# Fitting a minibinder to 6-pyruvoyl tetrahydropterin synthase

A site that mixes greasy side chains, charged groups and loop backbone poses a chemical problem: a binder must cover the nonpolar surface without stranding polar groups that water would otherwise satisfy. Such a site on 6-pyruvoyl tetrahydropterin synthase from Methanomassiliicoccales was the target of a helical, 68-residue minibinder. All structures and outcomes described here were computed, and none was measured in an assay.

Target sequence: MSSIEIDGGYSGIRFSACHFISRHEKCSRLHGHSYIVHLRLEGDIDENGMVMDFVILKKKLKEMVDAMDHAVLLPAQSKEVHITEDGEDVHVECNGKRYMFPKMDVRMLPVPTTTAEEMSKMMAEKMVREIQIPANIRSLAVGLDEERGQTAWYEVRF

Starting binder: NRFLDRQEEFLKKGEPERFRNIARFFINHAYREQTGKEWKGDIDKMSAKEIMDVSRRLAKREAELAAQ

Backbone model:
Amino acid sequence: MSSIEIDGGYSGIRFSACHFISRHEKCSRLHGHSYIVHLRLEGDIDENGMVMDFVILKKKLKEMVDAMDHAVLLPAQSKEVHITEDGEDVHVECNGKRYMFPKMDVRMLPVPTTTAEEMSKMMAEKMVREIQIPANIRSLAVGLDEERGQTAWYEVRF
Amino acid sequence: NRFLDRQEEFLKKGEPERFRNIARFFINHAYREQTGKEWKGDIDKMSAKEIMDVSRRLAKREAELAAQ
């Protein structure tokens, strides 16, 4: 069984975004990261001599991260962060704090919190759906860095 | 549905662990998307027939929702 990896730092799979973590004392203030996204696949080499085409994988990763770039990330599945749209504005209320952002600056993520662990899970699940997992693929994992040297990985096995 | 195709393929090829892994991913994901709740079943305690029955029901519902 072979493996392939895309190092997002080297390959330019990055996005800049800001968020807050409603249940974390010090991370509850709005703050930003230069996120780096990594991908690993394990699988058998196919009839074309590949686990999967790097060009296709990079394209799918880039499309996914570009959708979150230069955005305020909000957890659509949170029970603590209350989000309402009012015309071209998004109102956010959490633990007595209130924010208002232009709608164009907001990206709603299907997660209960915007931790690196929940985001890497979301990204891995999205990649599995986007590439419609070929039969030779045994695992897919996404790694997310909020800063250099710290990576949250989520793995889906097949 | 590609996830059903993979499940059937792995059963036919005698790859039960891969069958269960693909089914686990699909059932958990589809159930959450359709209901907003976590699926309570345990793939490791189910027969292949039971797993396929659950997967087929979720796939059918997924197609119905996509047609709306």
């Amino acid at each position: 069984m072979s493996s392939i990896e895309i190092d997002g730092g080297y390959s330019g799979i990055r996005f800049s975004a800001c968020h807050f973590i409603s249940r974390h004392e010090k991370c509850s203030r709005l703050h930003g990261h230069s996120y780096i996204v990594h991908l690993r696949l394990e699988g058998d080499i196919d009839e074309n001599g590949m686990v999967m085409d790097f060009v296709i994988l990079k394209k799918k990763l880039k499309e996914m991260v570009d959708a979150m770039d230069h955005a305020v990330l909000l957890p659509a599945q949170s029970k603590e962060v209350h989000i309402t749209e009012d015309g071209e504005d998004v109102h956010v209320e959490c633990n007595g704090k209130r924010y208002m952002f232009p709608k164009m600056d907001v990206r709603m993520l299907p997660v209960p919190t915007t931790t690196a662990e929940e985001m890497s899970k979301m990204m891995a699940e999205k990649m599995v759906r986007e590439i419609q997992i070929p039969a030779n693929i045994r695992s897919l994992a996404v790694g997310l860095d909020e800063e250099r040297g710290q990576t949250a990985w989520y793995e889906v096995r097949f | 549905n590609r996830f059903l195709d993979r499940q059937e393929e792995f059963l036919k090829k005698g790859e039960p662990e891969r069958f269960r892994n693909i089914a686990r991913f699909f059932i958990n994901h589809a159930y959450r998307e359709q209901t907003g709740k976590e699926w309570k079943g345990d793939i490791d305690k189910m027969s292949a027939k039971e797993i396929m029955d659950v997967s087929r029901r979720l796939a059918k519902r997924e197609a119905e929702l996509a047609a709306q």

The site comprised a target helix bearing Lys121, Glu125, Val128 and Arg129, a loop from Gln132 to Ile137, the adjoining Arg138, and the terminal residues Val156, Arg157 and Phe158. Each mutant carried one swap in the binder and was compared with the incumbent, the best design up to that point.

## 1. His29Arg

His29, in the binder's second helix, rested against target Arg129 and hydrogen-bonded to it. The His29Arg mutant was predicted to associate less readily than the starting design, which remained the incumbent. Arginine still touched Arg129, but the hydrogen bond had given way to two neighbouring positive charges. Their repulsion probably outweighed a new salt bridge between binder Glu33 and Arg129.

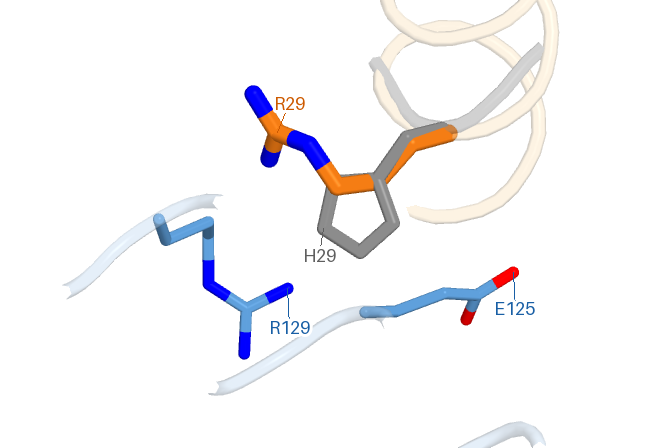
His29Arg beside target Glu125 and Arg129, with the old side chain in gray, the new one in orange and target residues in blue. The close-ups each come from a single predicted structure, whose polar contacts are dashed; some don't hold up in repeat predictions, and the text doesn't count them.

## 2. Phe10Tyr

Phe10, in the first helix, only grazed target Ala135. Computed binding for Phe10Tyr was essentially unaltered, and the swap was not kept. Tyrosine made the same glancing contact, suggesting that its hydroxyl had little to offer here. Elsewhere, binder Arg32 traded its salt bridge with target Glu125 for a hydrogen bond to Gln77, among other shifts with no apparent net effect.

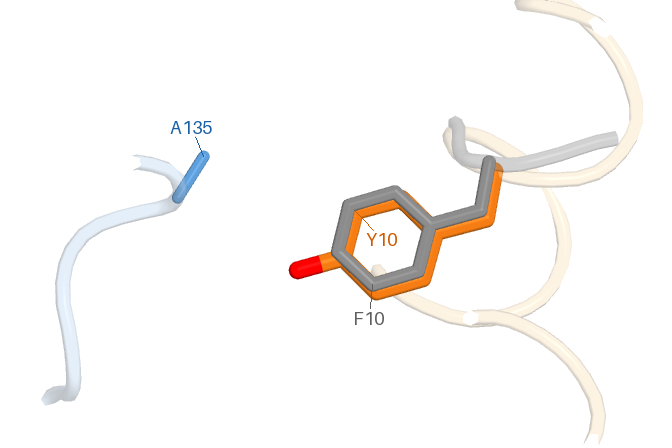
Phe10Tyr near target Ala135.

## 3. Arg18Ile

Arg18, in the second helix, hydrogen-bonded to the backbone of target Ala135 and Ile137 and lay against Arg138 and Phe158, despite sharing a charge with Arg138. In modelling, Arg18Ile bound far less favorably than the incumbent and was discarded. No reliable pose emerged. Isoleucine removed the like-charge pairing, but a short hydrocarbon cannot donate hydrogen bonds to backbone carbonyls, which was probably the greater loss.

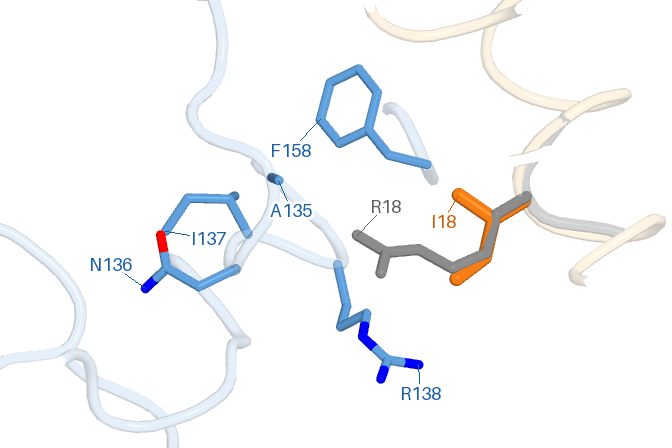
Arg18Ile laid onto the earlier design's pose, with target Ala135, Asn136, Ile137, Arg138 and Phe158.

## 4. Pro16Leu

Pro16, in the second helix, had no lasting contact with the target. With Pro16Leu installed, the binder was expected to perform about equally well, so proline stayed. Leucine also made no steady contact, and its extra nonpolar surface presumably had nothing on the target to cover.

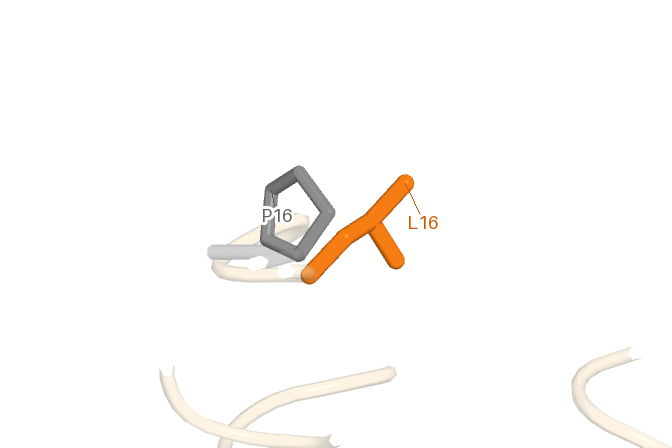
Pro16Leu, with no target residue near enough to be drawn.

## 5. Arg2Tyr

Arg2, at the start of the first helix, leaned on target Gln132 and hydrogen-bonded to it. After Arg2Tyr, predicted binding was tighter, and this mutant became the incumbent. Tyrosine lay against both Gln132 and Ile133 and formed a hydrogen bond to the Ile133 backbone. A rigid ring tipped with a hydroxyl plausibly suited this loop by covering surface and meeting a polar group at once. Binder His29 also gained contact with target Glu125, and binder Glu33 paired with Arg129.

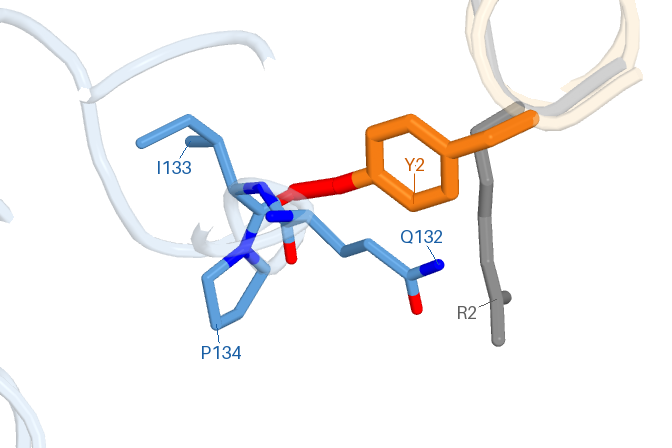
Arg2Tyr beside target Gln132, Ile133 and Pro134.

## 6. Asn21Phe

Asn21, in the second helix, sat against target Arg157 and Phe158. With Asn21Phe engineered into it, the binder was predicted to be a far looser partner, and the swap was dropped. The mutant could not be placed on the target with confidence. An aromatic ring might seem a natural neighbour for Phe158, but it may have been too bulky for the space, or a poor replacement for a polar amide beside the chain terminus.

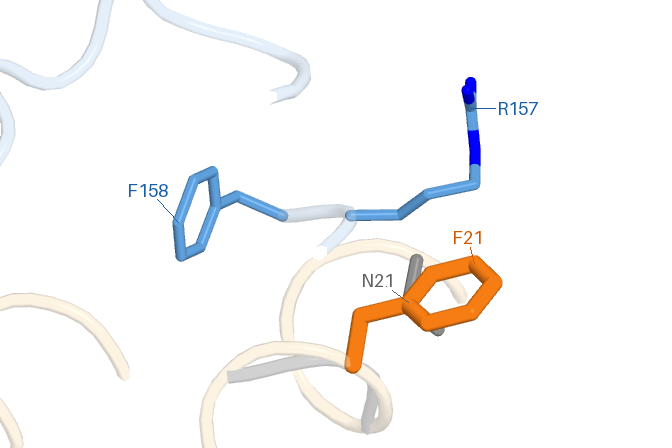
Asn21Phe laid onto the earlier design's pose, with target Arg157 and Phe158.

## 7. His29Val

In the incumbent, His29 touched target Glu125 and Arg129 and hydrogen-bonded to the latter. The His29Val mutant was predicted to associate more readily and took over as incumbent, retaining Tyr2. Valine kept both packing contacts without the hydrogen bond, which was therefore dispensable. Together with His29Arg, this suggested that a compact, neutral group fitted best against the hydrocarbon stems of these charged target residues.

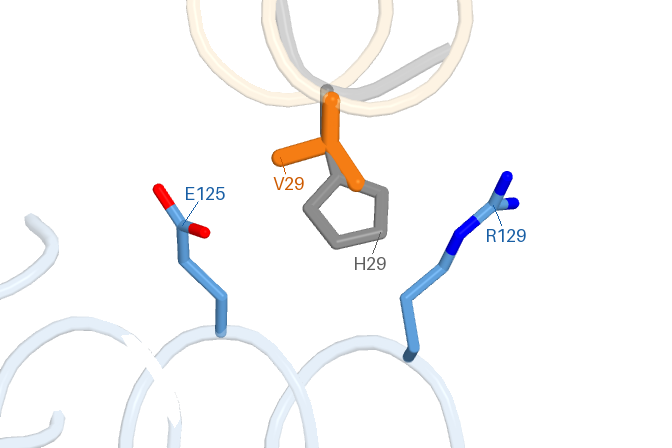
His29Val beside target Glu125 and Arg129.

## 8. Glu9Lys

Glu9, in the first helix, just brushed target Ala135. The calculation for Glu9Lys gave much the same binding, and glutamate was retained. Lysine had no persistent target contact, and binder Tyr2 lost its packing against Ile133. That a full charge reversal mattered so little suggested that position 9 lay outside the working interface.

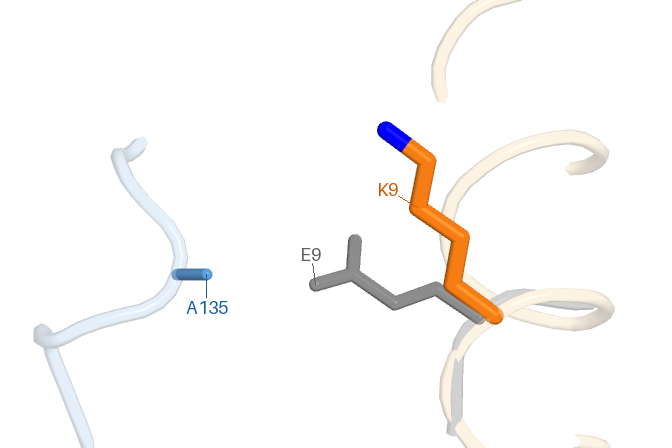
Glu9Lys near target Ala135.

## 9. Pro16Phe

Binder Pro16 still made no steady contact with the target. The modelled Pro16Phe mutant bound about as favorably as the incumbent and did not replace it. Like leucine before it, phenylalanine found no lasting partner, so even a large ring apparently could not recruit this position into the interface.

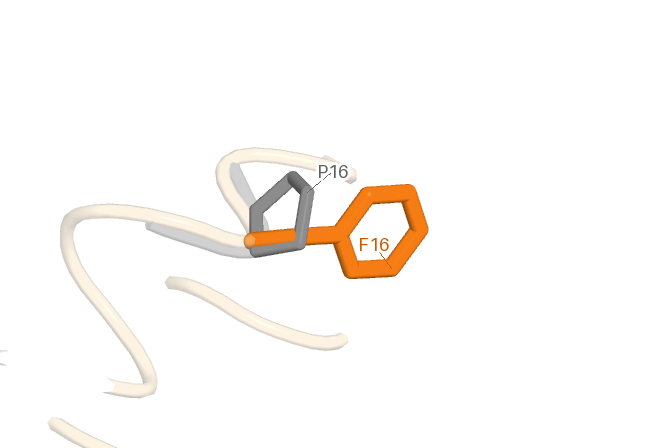
Pro16Phe, with no target residue close enough to be drawn.

## 10. Arg32Leu

Arg32, in the second helix, formed a salt bridge with target Glu125 while lying near the like-charged Lys121. With Arg32Leu in place, the design was expected to be an inferior binder, and it was set aside. Leucine made only faint contact with target Gln77. It relieved any repulsion from Lys121, but probably suffered from offering no polar interaction to a patch of charged and amide side chains.

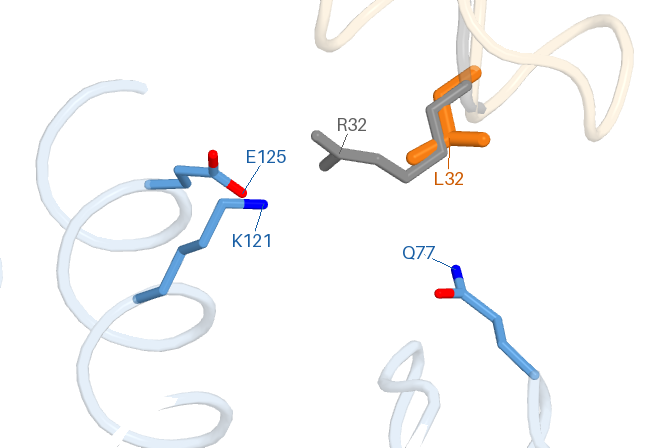
Arg32Leu with target Gln77, Lys121 and Glu125.

## 11. Ile22Trp

Ile22, in the second helix, contacted only Phe158 of the target. After Ile22Trp, the binder was predicted to hold more tightly, and the swap joined Tyr2 and Val29 in a new incumbent. Tryptophan reached both Ile133 and Phe158, so its broad indole ring probably buried nonpolar surface that isoleucine had left uncovered. Binder Arg6 regained contact with target Pro134, while Arg18 lost a hydrogen bond to the Phe158 backbone and Phe25 lost contact with Arg129.

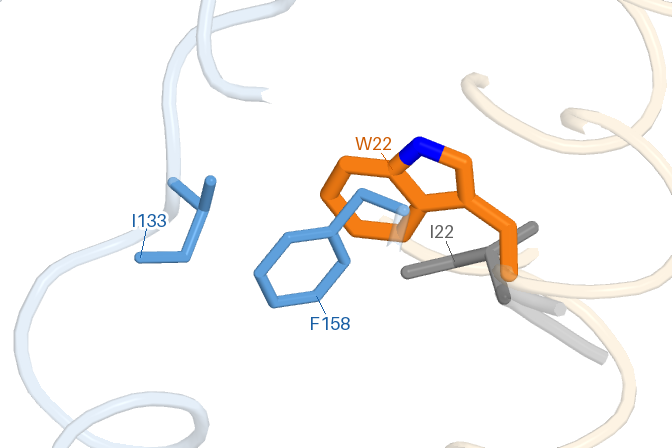
Ile22Trp with target Ile133 and Phe158.

## 12. Arg18Glu

Binder Arg18 still bonded to the backbone of target Ala135 and Ile137, next to Phe158 and the positive Arg138. Given the Arg18Glu swap, the target was expected to find the binder a much looser partner, and the incumbent stood. Glutamate scarcely reached Arg138, and both backbone hydrogen bonds vanished. Opposite charges looked attractive on paper, but a carboxylate accepts hydrogen bonds, whereas this loop apparently needed a donor.

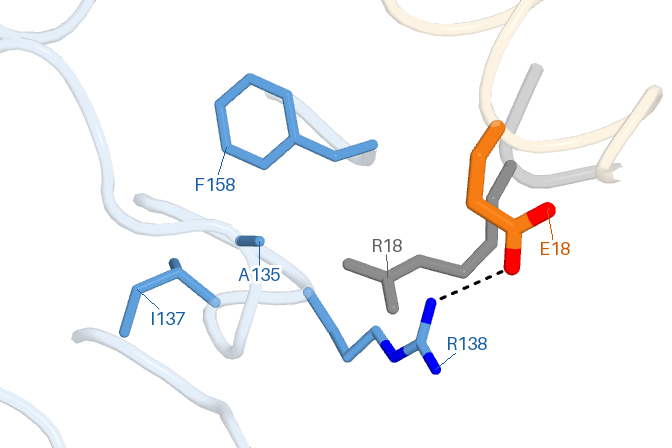
Arg18Glu with target Ala135, Ile137, Arg138 and Phe158.

## 13. Trp22Phe

The binder's Trp22 lay against target Ile133 and Phe158. The Trp22Phe mutant was predicted to associate less readily than the incumbent, so tryptophan stayed. Phenylalanine touched the same two residues, and contact partners alone did not explain the difference. The smaller ring may have filled the space less completely, consistent with tryptophan also outperforming isoleucine. Elsewhere, binder Phe3 lost contact with target Arg129, and Tyr2 gained a hydrogen bond to the Gln132 backbone.

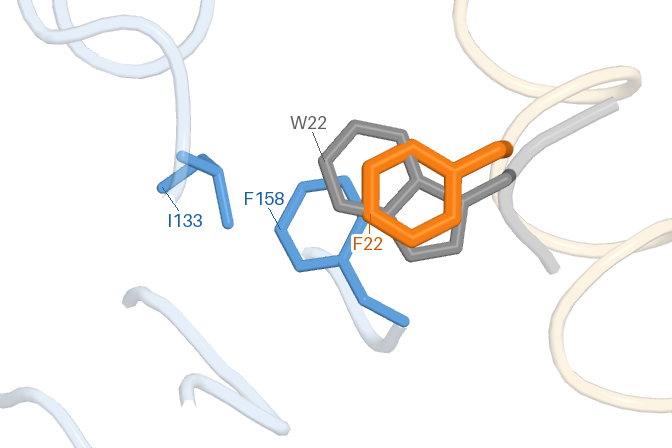
Trp22Phe with target Ile133 and Phe158.

## 14. Arg32Lys

Binder Arg32 remained paired with target Glu125, close to Lys121. Computed binding for Arg32Lys was about the same, and arginine was kept. Lysine gave up the salt bridge and hydrogen-bonded to target Gln77 instead, while binder Tyr2 gained a bond to the Gln132 backbone. Since lysine was tolerated and leucine was not, the position seemed to need a long polar side chain more than one particular ion pair.

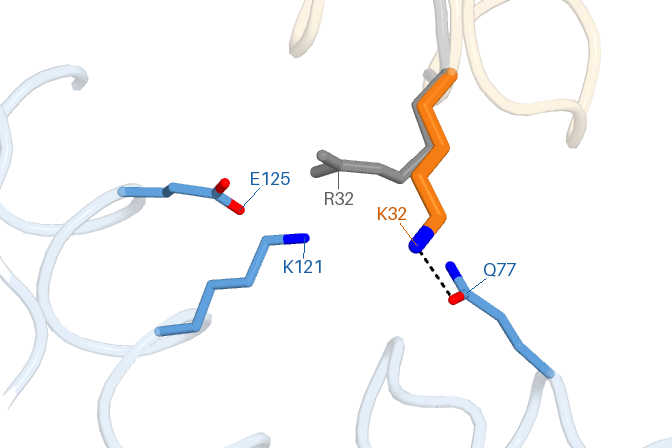
Arg32Lys with target Gln77, Lys121 and Glu125.

## 15. Phe25Asp

Phe25, midway along the second helix, covered target Glu125, Val128 and Val156. In the modelled complex, Phe25Asp bound far less favorably than the incumbent, and it was rejected. Aspartate retained only the Val156 contact. The swap probably carried two costs: it removed a large nonpolar surface, and it brought a poorly solvated negative charge among valines and near Glu125.

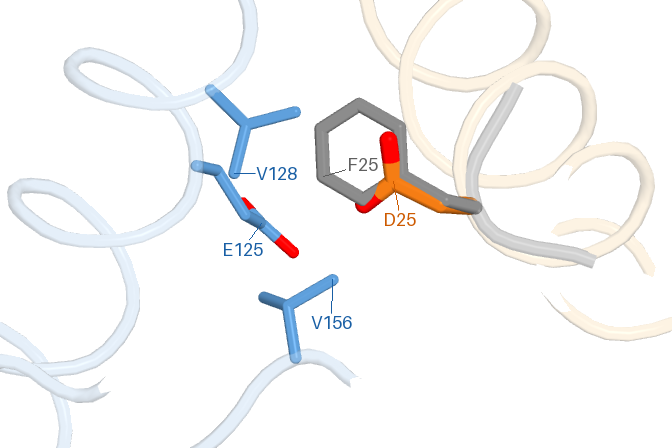
Phe25Asp with target Glu125, Val128 and Val156.

## 16. Arg18Trp

In the incumbent, Arg18 combined hydrogen bonds to the backbone of target Ala135 and Ile137 with packing against Arg138 and Phe158. With Arg18Trp installed, the design was predicted to be a greatly inferior binder, and it was not adopted. No dependable pose was found. Tryptophan offered bulk and a single donor but, like isoleucine and glutamate, presumably could not reproduce the flexible reach and multiple donors of arginine.

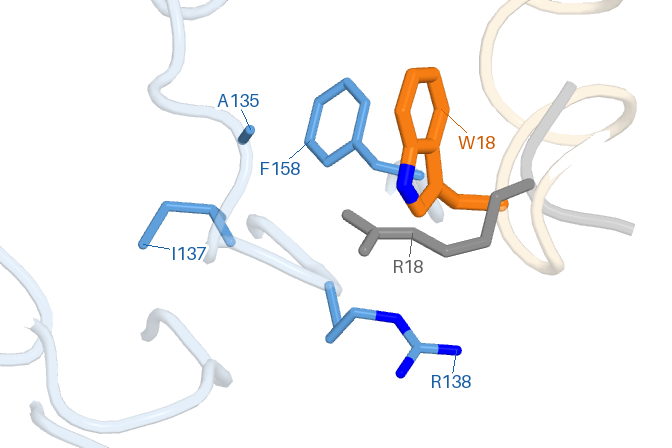
Arg18Trp laid onto the earlier design's pose, with target Ala135, Ile137, Arg138 and Phe158.

## What the target asked of a binder

The best design carried Arg2Tyr/Ile22Trp/His29Val. It was predicted to bind far better than the starting design, and its interface was modelled with confidence.

Final binder: NYFLDRQEEFLKKGEPERFRNWARFFINVAYREQTGKEWKGDIDKMSAKEIMDVSRRLAKREAELAAQ

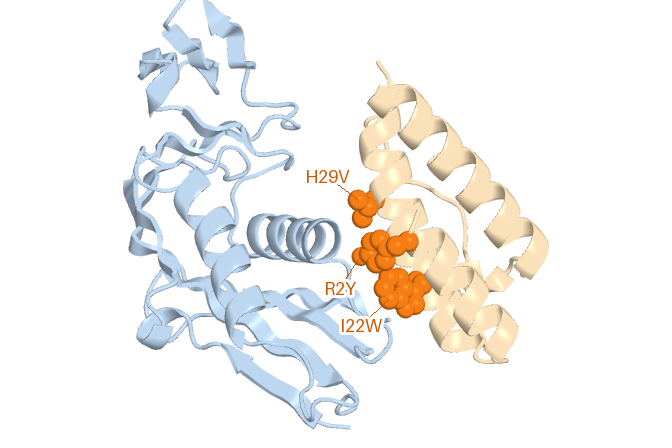
The final complex, with the target in pale blue, the binder in pale orange and the side chains of Arg2Tyr/Ile22Trp/His29Val as orange spheres.

The predictions favored an aromatic core in the binder's second helix, with Trp22 spanning target Ile133 and Phe158, and Phe25 covering Glu125, Val128 and Val156. Beside that core they favored a small, neutral residue such as valine at position 29 and the compact Asn21 against the target's terminus.

Along the target loop, they favored side chains that both packed and hydrogen-bonded to backbone. Binder Arg18, bonded to Ala135 and Ile137, tolerated none of the replacements tried, and Tyr2 finally bonded to the backbone of Val128 and Ile133 while resting on Gln132. Position 32 was best served by arginine or lysine. Binder Phe3 and Arg6 supplied further contacts, and Glu33 and Glu62 formed salt bridges with target Arg129, though none of these four was tested by a swap.

The swaps tried at binder positions 9, 10 and 16 made little difference. The predictions argued against replacing Arg18 merely to relieve its like-charge pairing, and against a bulky ring at 21, a smaller side chain at 22, an acid at 25, a positive charge at 29 or a purely nonpolar residue at 32.